Researcher: The target is a bacterial EthD domain-containing protein: MEYYYKVKWGQQDEFIALYKKNHHPLLKVLVDAGYALSVHAAYPILHLPESARWDYRVTVVFRDAAIALSEPPPEWERARERLYPDQERFKQEEQRRFELLEAHWDVAVSDLDLD

The starting binder is a nanobody: AVQLQASGGGFVQPGGSLRLSCAASGFIFRLYYMNWFRQAPGKEREFVSEIISRSGRTYYADSVKGRFTISRDNSKNTVYLQMNSLRAEDTATYYCAKNRGTYPTGYAYDYWGQGTQVTVSS

Predicted complex (target, then binder):
């Protein structure tokens, strides 16, 4: 799965700070519990045309597609409660994080064998 | 297209009760986290409640804990908010919202219904 984020101009620092605080630790739980193999974040090093711009791309390699497309595993919801005991603040900050975006989209991908 | 139709608002006295409903279409309802938010005039939208799935996990803002109950009926594509012991500060437009994507996307809500007005008279 690839998750693309196009951030409103001037909001990148706040967006990535909220991402690191409120989202990445939950994705890391999927890796630690064996549901995902890796999480990798990237940004473009060259300028893109505005119509094609994205600011961050996060790639999560799941063990299988059903994990990404079904209800969350129990470890996810337990980790949400453990990491974020103030659920009201967590929800408000997550809403803020997405308000900083101009657009976002998710792409399901598979490896192409070039051999 | 995604559609969320909130209803059940109205005028009520302090201490009274209302039940809000939100009918959903245009997505696979049972796979999405559903929320209620509210917005009073001149204020930002604030979180009220969330229900994750039929597994029963629910979350509430501190200001509504013990008074409000969120529920869902996946066979009717509907989420409910039972509001008891209403107070003047509960006066707002109430919106239902869906979480964008599956759970690994996050807890952002990128689509909102029209909302329903709740007015609690002092």
């Amino acid at each position: 799965m690839e998750y693309y984020y196009k951030v409103k101009w001037g909001q990148q620092d706040e967006f990535i700070a909220l991402y690191k605080k409120n989202h990445h630790p939950l994705l890391k739980v999927l890796v630690d519990a064996g549901y995902a193999l890796s999480v990798h974040a990237a940004y473009p090093i060259l300028h893109l045309p505005e119509s094609a711009r994205w600011d961050y791309r996060v790639t999560v390699v799941f063990r299988d597609a059903a994990i990404a497309l079904s209800e969350p595993p129990p470890e996810w919801e337990r980790a949400r409660e453990r990491l974020y005991p103030d659920q009201e603040r967590f929800k408000q900050e997550e809403q803020r994080r997405f308000e900083l975006l101009e657009a976002h989209w998710d792409v399901a991908v598979s490896d192409l064998d070039l051999d | 297209a995604v559609q969320l139709q909130a209803s059940g608002g109205g005028f009520v006295q302090p201490g009274g009760s209302l039940r809000l409903s939100c009918a959903a279409s245009g997505f696979i309802f049972r796979l999405y986290y559903m929320n209620w938010f509210r917005q009073a005039p001149g204020k930002e939208r604030e979180f009220v409640s969330e229900i994750i799935s039929r597994s029963g996990r629910t979350y509430y803002a501190d200001s509504v804990k013990g008074r409000f109950t969120i529920s869902r009926d996946n066979s009717k594509n509907t989420v409910y908010l039972q509001m008891n012991s209403l107070r003047a500060e509960d006066t707002a437009t109430y919106y239902c919202a869906k979480n964008r994507g599956t759970y690994p996307t996050g807890y952002a809500y990128d689509y909102w219904g029209q909302g329903t007005q709740v007015t609690v008279s002092s």

Where do they meet?

Modeller: The structures and binding changes here are computational predictions, not observations. Numbering runs sequentially along each chain, without an antibody scheme. The binder's CDR3 lies against a largely hydrophobic patch that includes target Tyr3, Leu30, Phe62, Pro72, Trp76 and Phe98. CDR2 and nearby framework residues face a charged helical surface bearing target Glu77, Arg80, Glu81, Glu88 and Lys91.

Researcher: Each trial edits the best design so far, the parent. The first is G101P, at a CDR3 glycine with no steady target contact. What happens?

Modeller: The edit is predicted to be neutral, so the parent stays. Pro101 grazes target Pro72, and binder Arg100 gains a salt bridge to target Glu71, but binder Tyr103 loses its hydrogen bond to the target Ile67 backbone. The gains and losses may cancel.

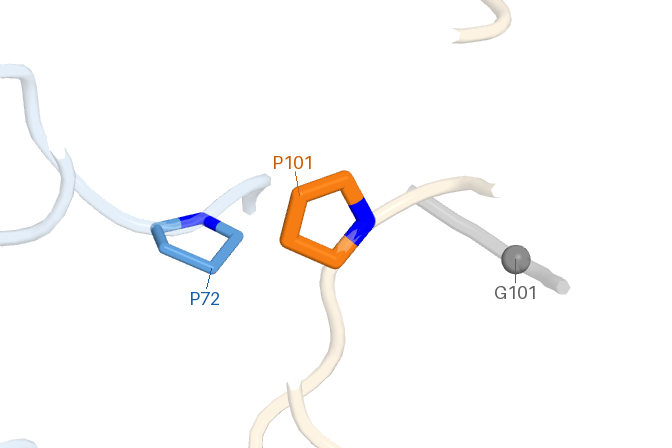
G101P beside target Pro72, with the old residue gray, the new one orange and the target blue. These views use one predicted model apiece and draw its polar contacts as dashes; some don't hold up in repeat predictions, and the text doesn't count them.

Researcher: What about Y59T with Y103H? In CDR2, Tyr59 lies against target Arg80, Glu81 and Gln87 and hydrogen-bonds to Glu81. Besides its Ile67 bond, binder Tyr103 touches target Leu30, Glu71, Pro72, Pro73 and Trp76.

Modeller: Predicted affinity is much lower, and no reliable pose emerges. Shrinking both tyrosines probably costs packing on both parts of the site, though their shares cannot be separated.

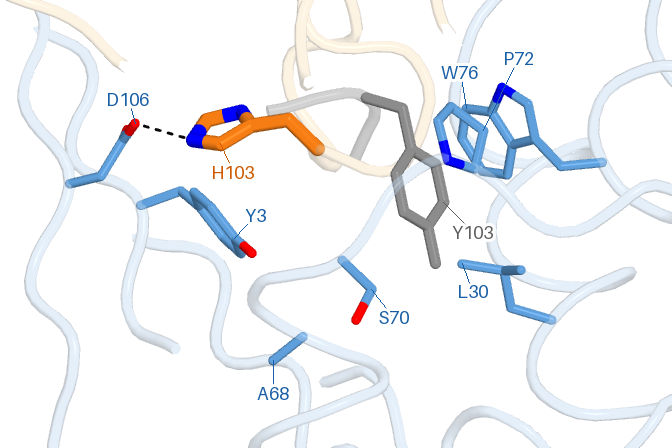
Y103H among target Tyr3, Leu30, Pro72 and Trp76.

Researcher: And G101M, at the glycine that has no steady partner?

Modeller: That is a poorer predicted binder, with an uncertain placement. Since proline is tolerated here, the trouble may be methionine's length more than the loss of glycine's flexibility.

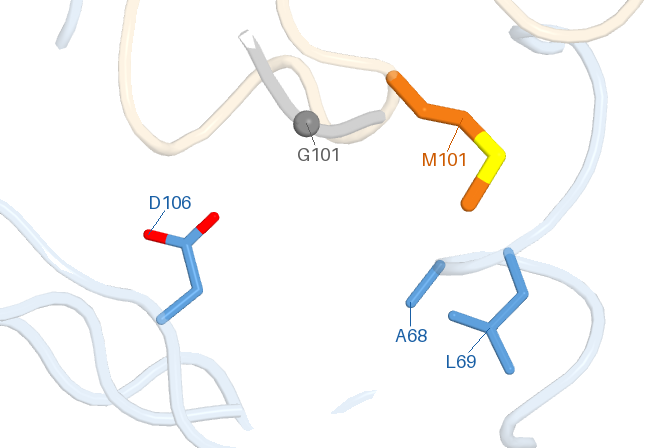
G101M overlaid on the parent's pose, near target Ala68, Leu69 and Asp106.

Researcher: Take E50Y with Y103E. Glu50 in CDR2 forms salt bridges with target Arg80 and Lys91, while Tyr103 occupies the hydrophobic patch.

Modeller: The pair is expected to reduce affinity sharply. There is no dependable structure, but either edit could hurt: one removes the counter-charge for two basic residues, and the other puts a carboxylate among nonpolar side chains.

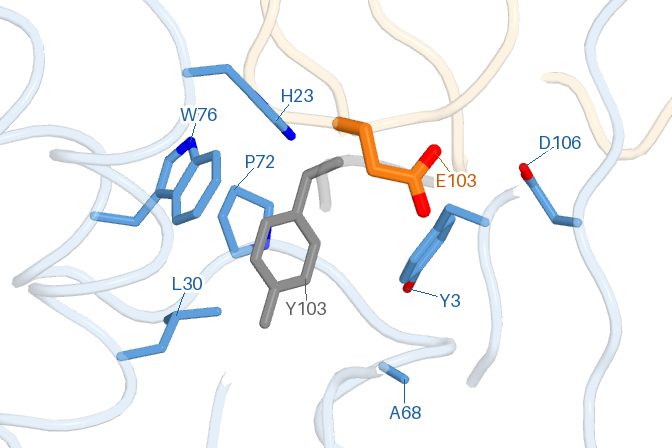
Y103E overlaid on the parent's pose, with target Tyr3, His23, Leu30, Pro72 and Trp76.

Researcher: Ile52 in CDR2 rests against target Glu77. How does I52K fare?

Modeller: It is predicted to be strongly deleterious, and the binder cannot be placed with confidence. A nearby glutamate does not guarantee a useful salt bridge. Target Arg80 is also close, so a long cationic chain may fit worse than a compact nonpolar one.

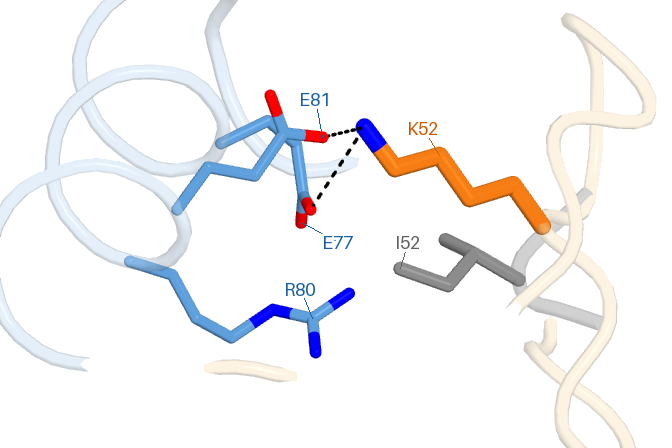
I52K near target Glu77, Arg80 and Glu81.

Researcher: In CDR3, Thr105 touches target Phe98 and hydrogen-bonds to target Asp106. What does T105I do?

Modeller: Predicted affinity is about the same. Ile105 contacts target Tyr3 and Phe98 and makes a backbone hydrogen bond to target Arg97, while binder Tyr109 loses its hold on target Lys91. The added packing may just offset the lost polar contacts.

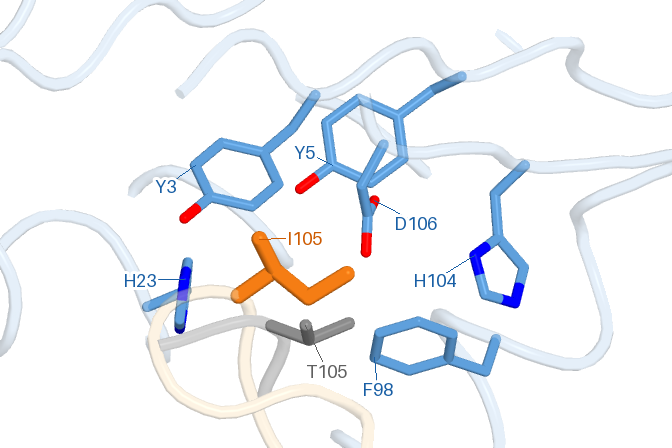
T105I with target Tyr3, Phe98, His104 and Asp106.

Researcher: E50K reverses the charge that pairs with target Arg80 and Lys91. What follows?

Modeller: A far poorer predicted binder, without a trustworthy pose. This single edit isolates binder position 50, and the likely cause is that two attractions become repulsions.

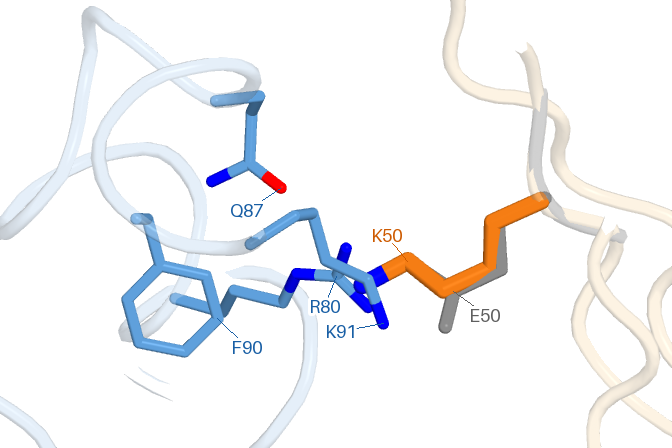
E50K overlaid on the parent's pose, near target Arg80, Gln87, Phe90 and Lys91.

Researcher: Suppose E50T comes with R57Y. Glu50 has those two salt bridges, and Arg57, also in CDR2, has one with target Glu81.

Modeller: Together they are expected to reduce affinity greatly, and the new contacts are unresolved. Uncharged replacements presumably undo the charge matching with the target's helices, though neither edit can be blamed alone.

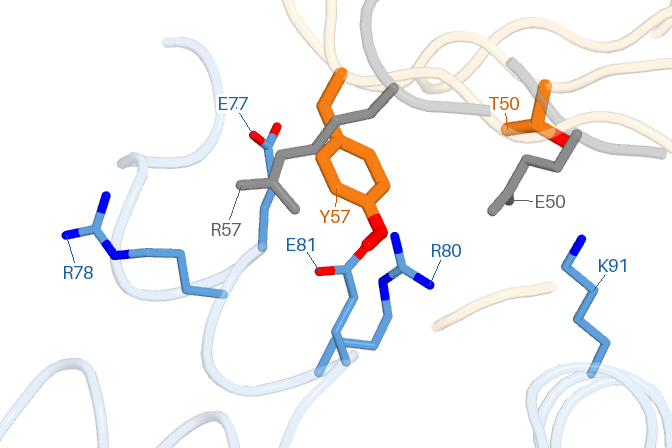
R57Y and E50T with target Glu77, Arg80, Glu81 and Lys91.

Researcher: Next is I52V with P104D. Ile52 meets target Glu77. Pro104 in CDR3 sits against target Tyr3 and Phe62, with a backbone hydrogen bond to target His23.

Modeller: The combination is predicted to be neutral. Val52 only brushes Glu77. Asp104 keeps the Tyr3 contact and makes a backbone hydrogen bond to target Tyr5, while binder Tyr103 takes over the His23 bond. Asp104 also lies against the like-charged target Asp106, which may offset any gain.

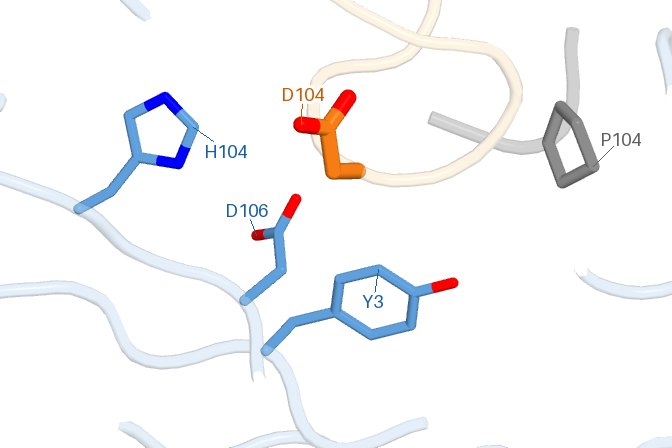
P104D near target Tyr3, His104 and Asp106.

Researcher: And I52V alone, shortening the side chain that meets target Glu77?

Modeller: Predicted affinity is essentially unchanged. Val52 still reaches Glu77, so a smaller branched residue seems sufficient. By comparison, P104D appears to add little in the previous trial.

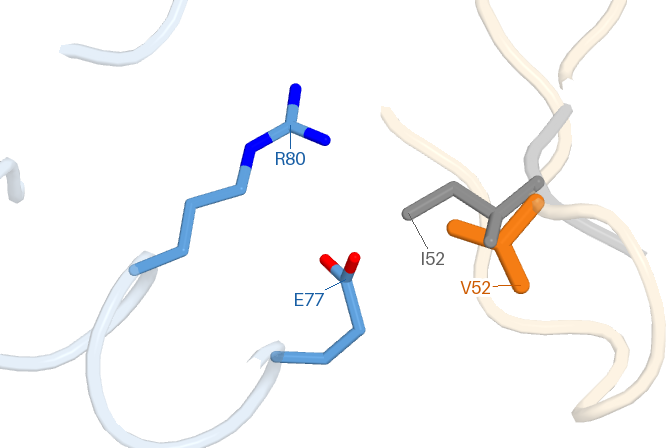
I52V beside target Glu77 and Arg80.

Researcher: What of Y59H with D110H? Tyr59 spans target Arg80, Glu81 and Gln87, whereas Asp110 in CDR3 only skims target His104.

Modeller: Predicted affinity is lower, with no well-defined pose. Losing the tyrosine's packing and hydrogen bond is a plausible cause, but D110H may contribute.

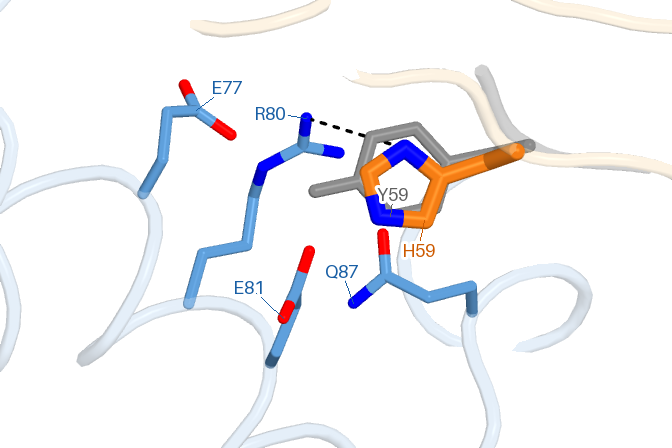
Y59H with target Glu77, Arg80, Glu81 and Gln87.

Researcher: T102S removes a methyl group from a CDR3 residue that leans on target Leu69. What is the result?

Modeller: It is predicted to be beneficial, and this variant becomes the parent. Ser102 lightly touches target His23, Trp76 and Glu94. Binder Gly101 gains a backbone hydrogen bond to Trp76 and binder Arg54 reaches target Pro74, though binder Tyr107 loses some packing. Serine itself contacts little, so removing the branch may help by letting the loop settle differently.

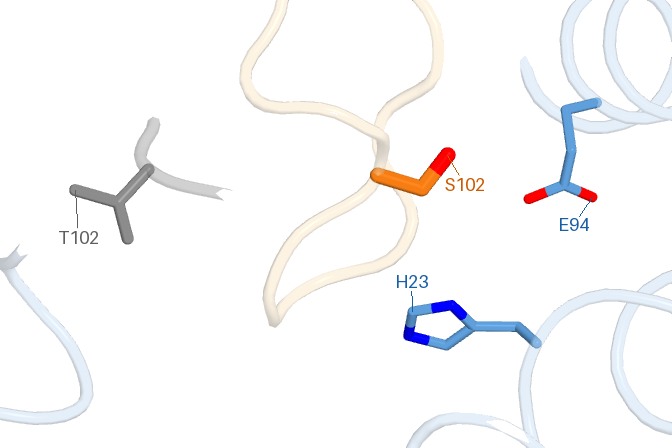
T102S near target His23 and Glu94.

Researcher: On that parent, consider N99F with P104D. Asn99 in CDR3 has no lasting contact, and Pro104 still meets target Tyr3, Phe62 and His23.

Modeller: This is a poorer predicted binder. Phe99 hardly reaches target Lys91, while Asp104 hydrogen-bonds to target Tyr5 and His104. Binder Arg100 and Gly101 lose their hydrogen bonds to target Ser70 and Trp76, so disturbance early in the loop may outweigh the new bonds.

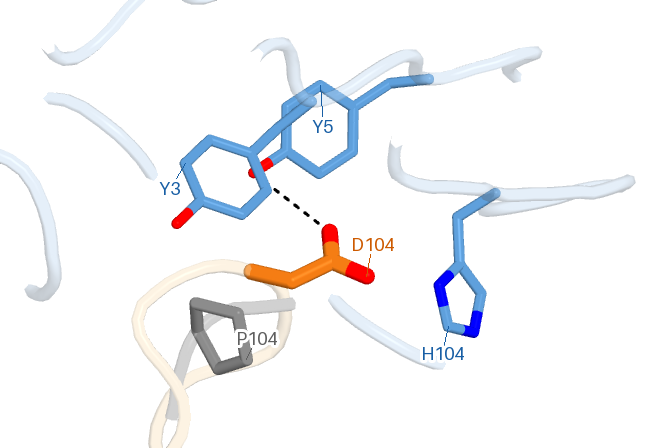
P104D with target Tyr3, Tyr5 and His104.

Researcher: What if P104D comes with T105I instead? Pro104 has those same contacts, and the parent's Thr105 touches target Tyr3, with a backbone hydrogen bond to target Tyr5.

Modeller: Affinity is expected to stay about level. Asp104 now supplies the Tyr5 backbone bond, and Ile105 lies against target Phe98 and His104. Binder Tyr103 gains contacts, but binder Tyr33 and Phe37 lose theirs with target Pro72 and Gln95. It looks like an even exchange.

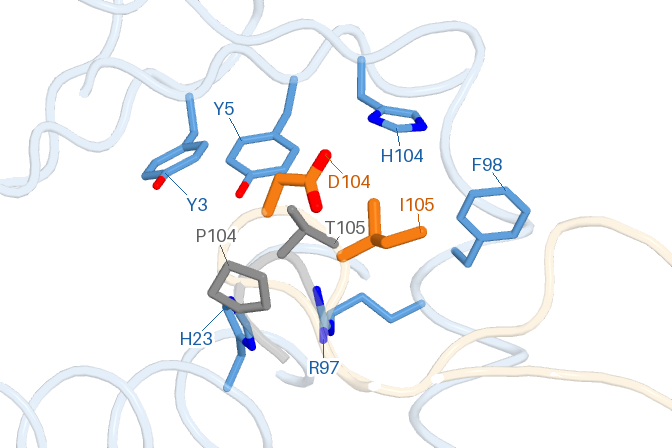
P104D and T105I among target Tyr3, Tyr5, Phe98 and His104.

Researcher: Now G101P with Y103F. Gly101 has its backbone bond to target Trp76. Tyr103 contacts target Leu30, Pro72, Pro73 and Trp76 and bonds to the Ile67 backbone.

Modeller: The pair is predicted to be deleterious, and its pose is uncertain. Proline restricts the backbone and phenylalanine lacks the hydroxyl, so the loop may lose two anchoring bonds at once.

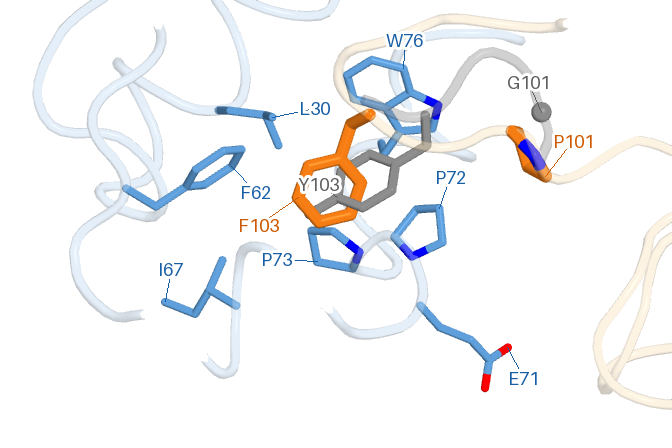
Y103F and G101P with target Leu30, Ile67, Pro72 and Trp76.

Researcher: How does N99F with T105I fare? Binder Asn99 has no steady contact, and binder Thr105 meets target Tyr3 and Tyr5.

Modeller: It is expected to reduce affinity. Phe99 rests on target Lys91, but Ile105 only grazes target Tyr3 and Asp106. Both variants containing N99F fall behind, which casts suspicion on that bulky ring without isolating it.

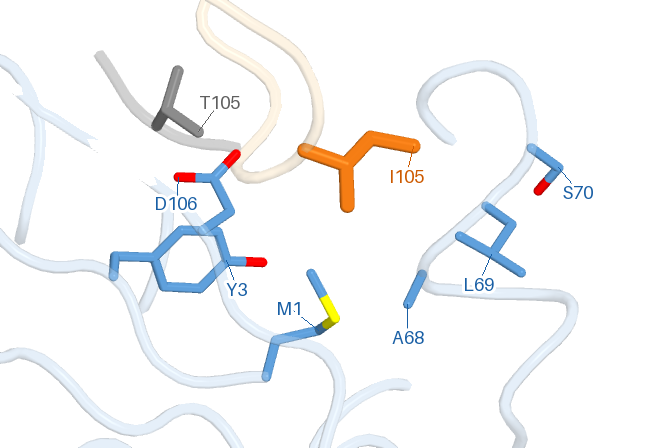
T105I near target Met1, Tyr3, Leu69 and Asp106.

Researcher: How about G101P with T105I? Gly101 bonds to target Trp76, and Thr105 has the same contacts with target Tyr3 and Tyr5.

Modeller: Predicted affinity is far lower, and there are no reliable contacts to explain it. Each edit alone is predicted to be neutral in the starting design. Perhaps a loop carrying Ser102 cannot accommodate both the rigid proline and the bulkier isoleucine.

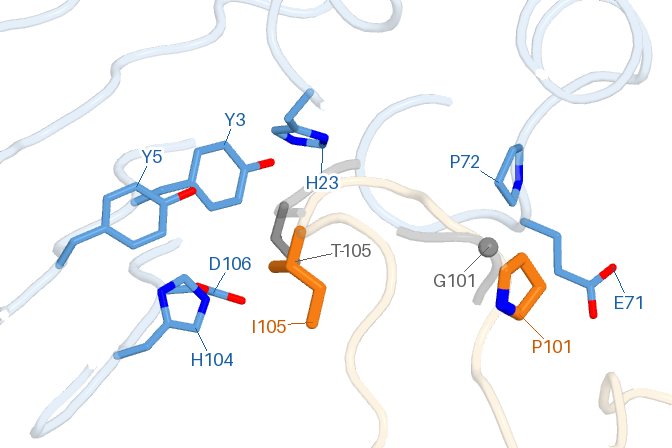
T105I and G101P with target Tyr3, Tyr5, Pro72 and Asp106.

Researcher: And G101P with P104D? These replace the glycine bonded to target Trp76 and the proline meeting target Tyr3, Phe62 and His23.

Modeller: The pair is expected to enhance affinity greatly, and it joins T102S in the new parent. Pro101 sits against target Pro72. Asp104 touches target Tyr3 and hydrogen-bonds to target Tyr5 and His104, despite the nearby Asp106. The pose shifts: binder Arg45 gains a salt bridge to target Glu99 and binder Tyr59 a hydrogen bond to target Glu77, while binder Tyr33 leaves Pro72. Neither edit helps in its earlier settings, so they appear to cooperate, perhaps with proline shaping the loop to position the aspartate.

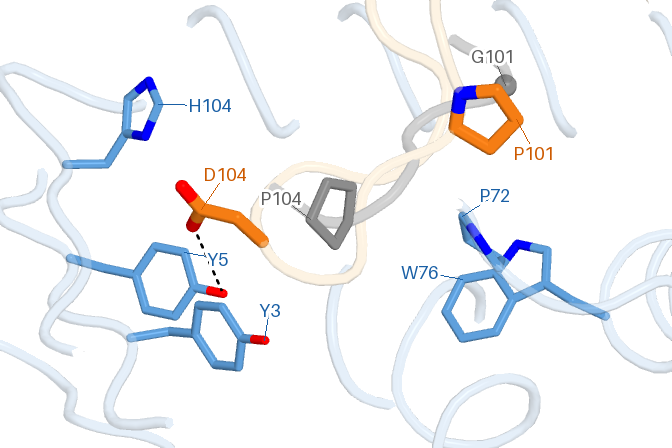
P104D and G101P with target Tyr3, Tyr5, Pro72, Trp76 and His104.

Researcher: What does Y103F do here? Tyr103 now contacts target Tyr3, Leu27, Leu30, Phe62, Ala68, Pro72, Pro73 and Trp76, with hydrogen bonds to His23 and the Ile67 backbone.

Modeller: It is predicted to be neutral, so the parent keeps tyrosine. Phe103 retains most of the packing and the backbone bond to His23 but loses the Ile67 bond. In this setting, the ring seems to matter more than its hydroxyl.

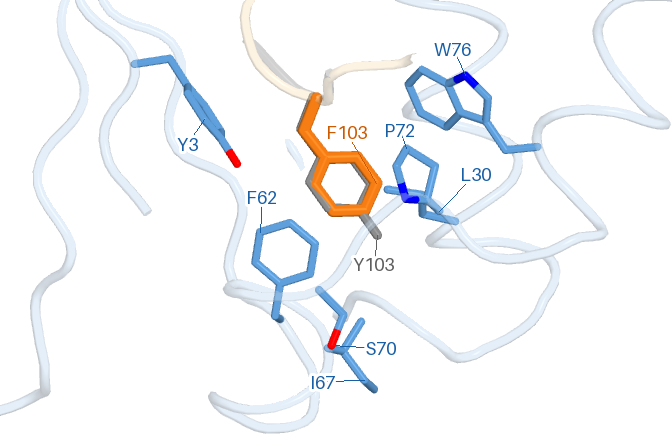
Y103F among target Tyr3, Leu30, Phe62, Ile67, Pro72 and Trp76.

Researcher: Which design is best overall?

Modeller: The one carrying G101P, T102S and P104D, a far better predicted binder than the start, with a confidently modelled interface: AVQLQASGGGFVQPGGSLRLSCAASGFIFRLYYMNWFRQAPGKEREFVSEIISRSGRTYYADSVKGRFTISRDNSKNTVYLQMNSLRAEDTATYYCAKNRPSYDTGYAYDYWGQGTQVTVSS

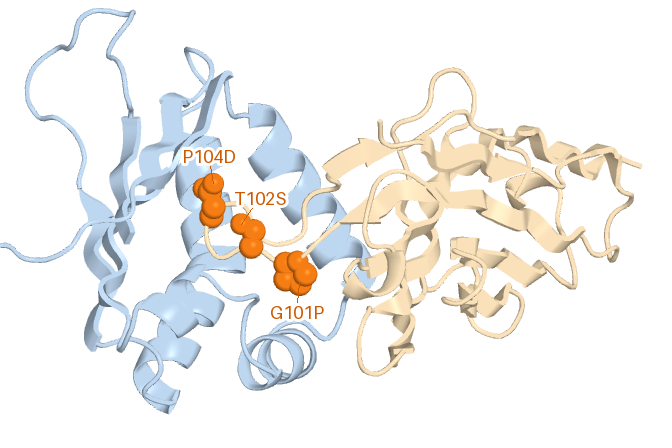
The final complex, with the target pale blue, the binder pale orange and the side chains changed by G101P, T102S and P104D as orange spheres.

Researcher: What does this target want from a binder?

Modeller: The predictions favor an aromatic ring, tyrosine or in the final loop phenylalanine, at binder position 103 in the hydrophobic patch. Around it they favor Pro101, a small Ser102 and a hydrogen-bonding Asp104 as a set. Binder Tyr107 also makes extensive contacts, though no edit tests it. On the charged helices, they favor binder Glu50 between target Arg80 and Lys91, binder Arg57 opposite target Glu81, a tyrosine at 59 and a compact nonpolar residue at 52.

They disfavor lysine at binder position 50 or 52 and methionine at 101. On the weaker evidence of paired edits, they also disfavor phenylalanine at 99, smaller residues at 59, histidine or glutamate at 103, and Pro101 combined with Ile105. CDR3 edits are best judged together, because their predicted effects depend on their neighbors.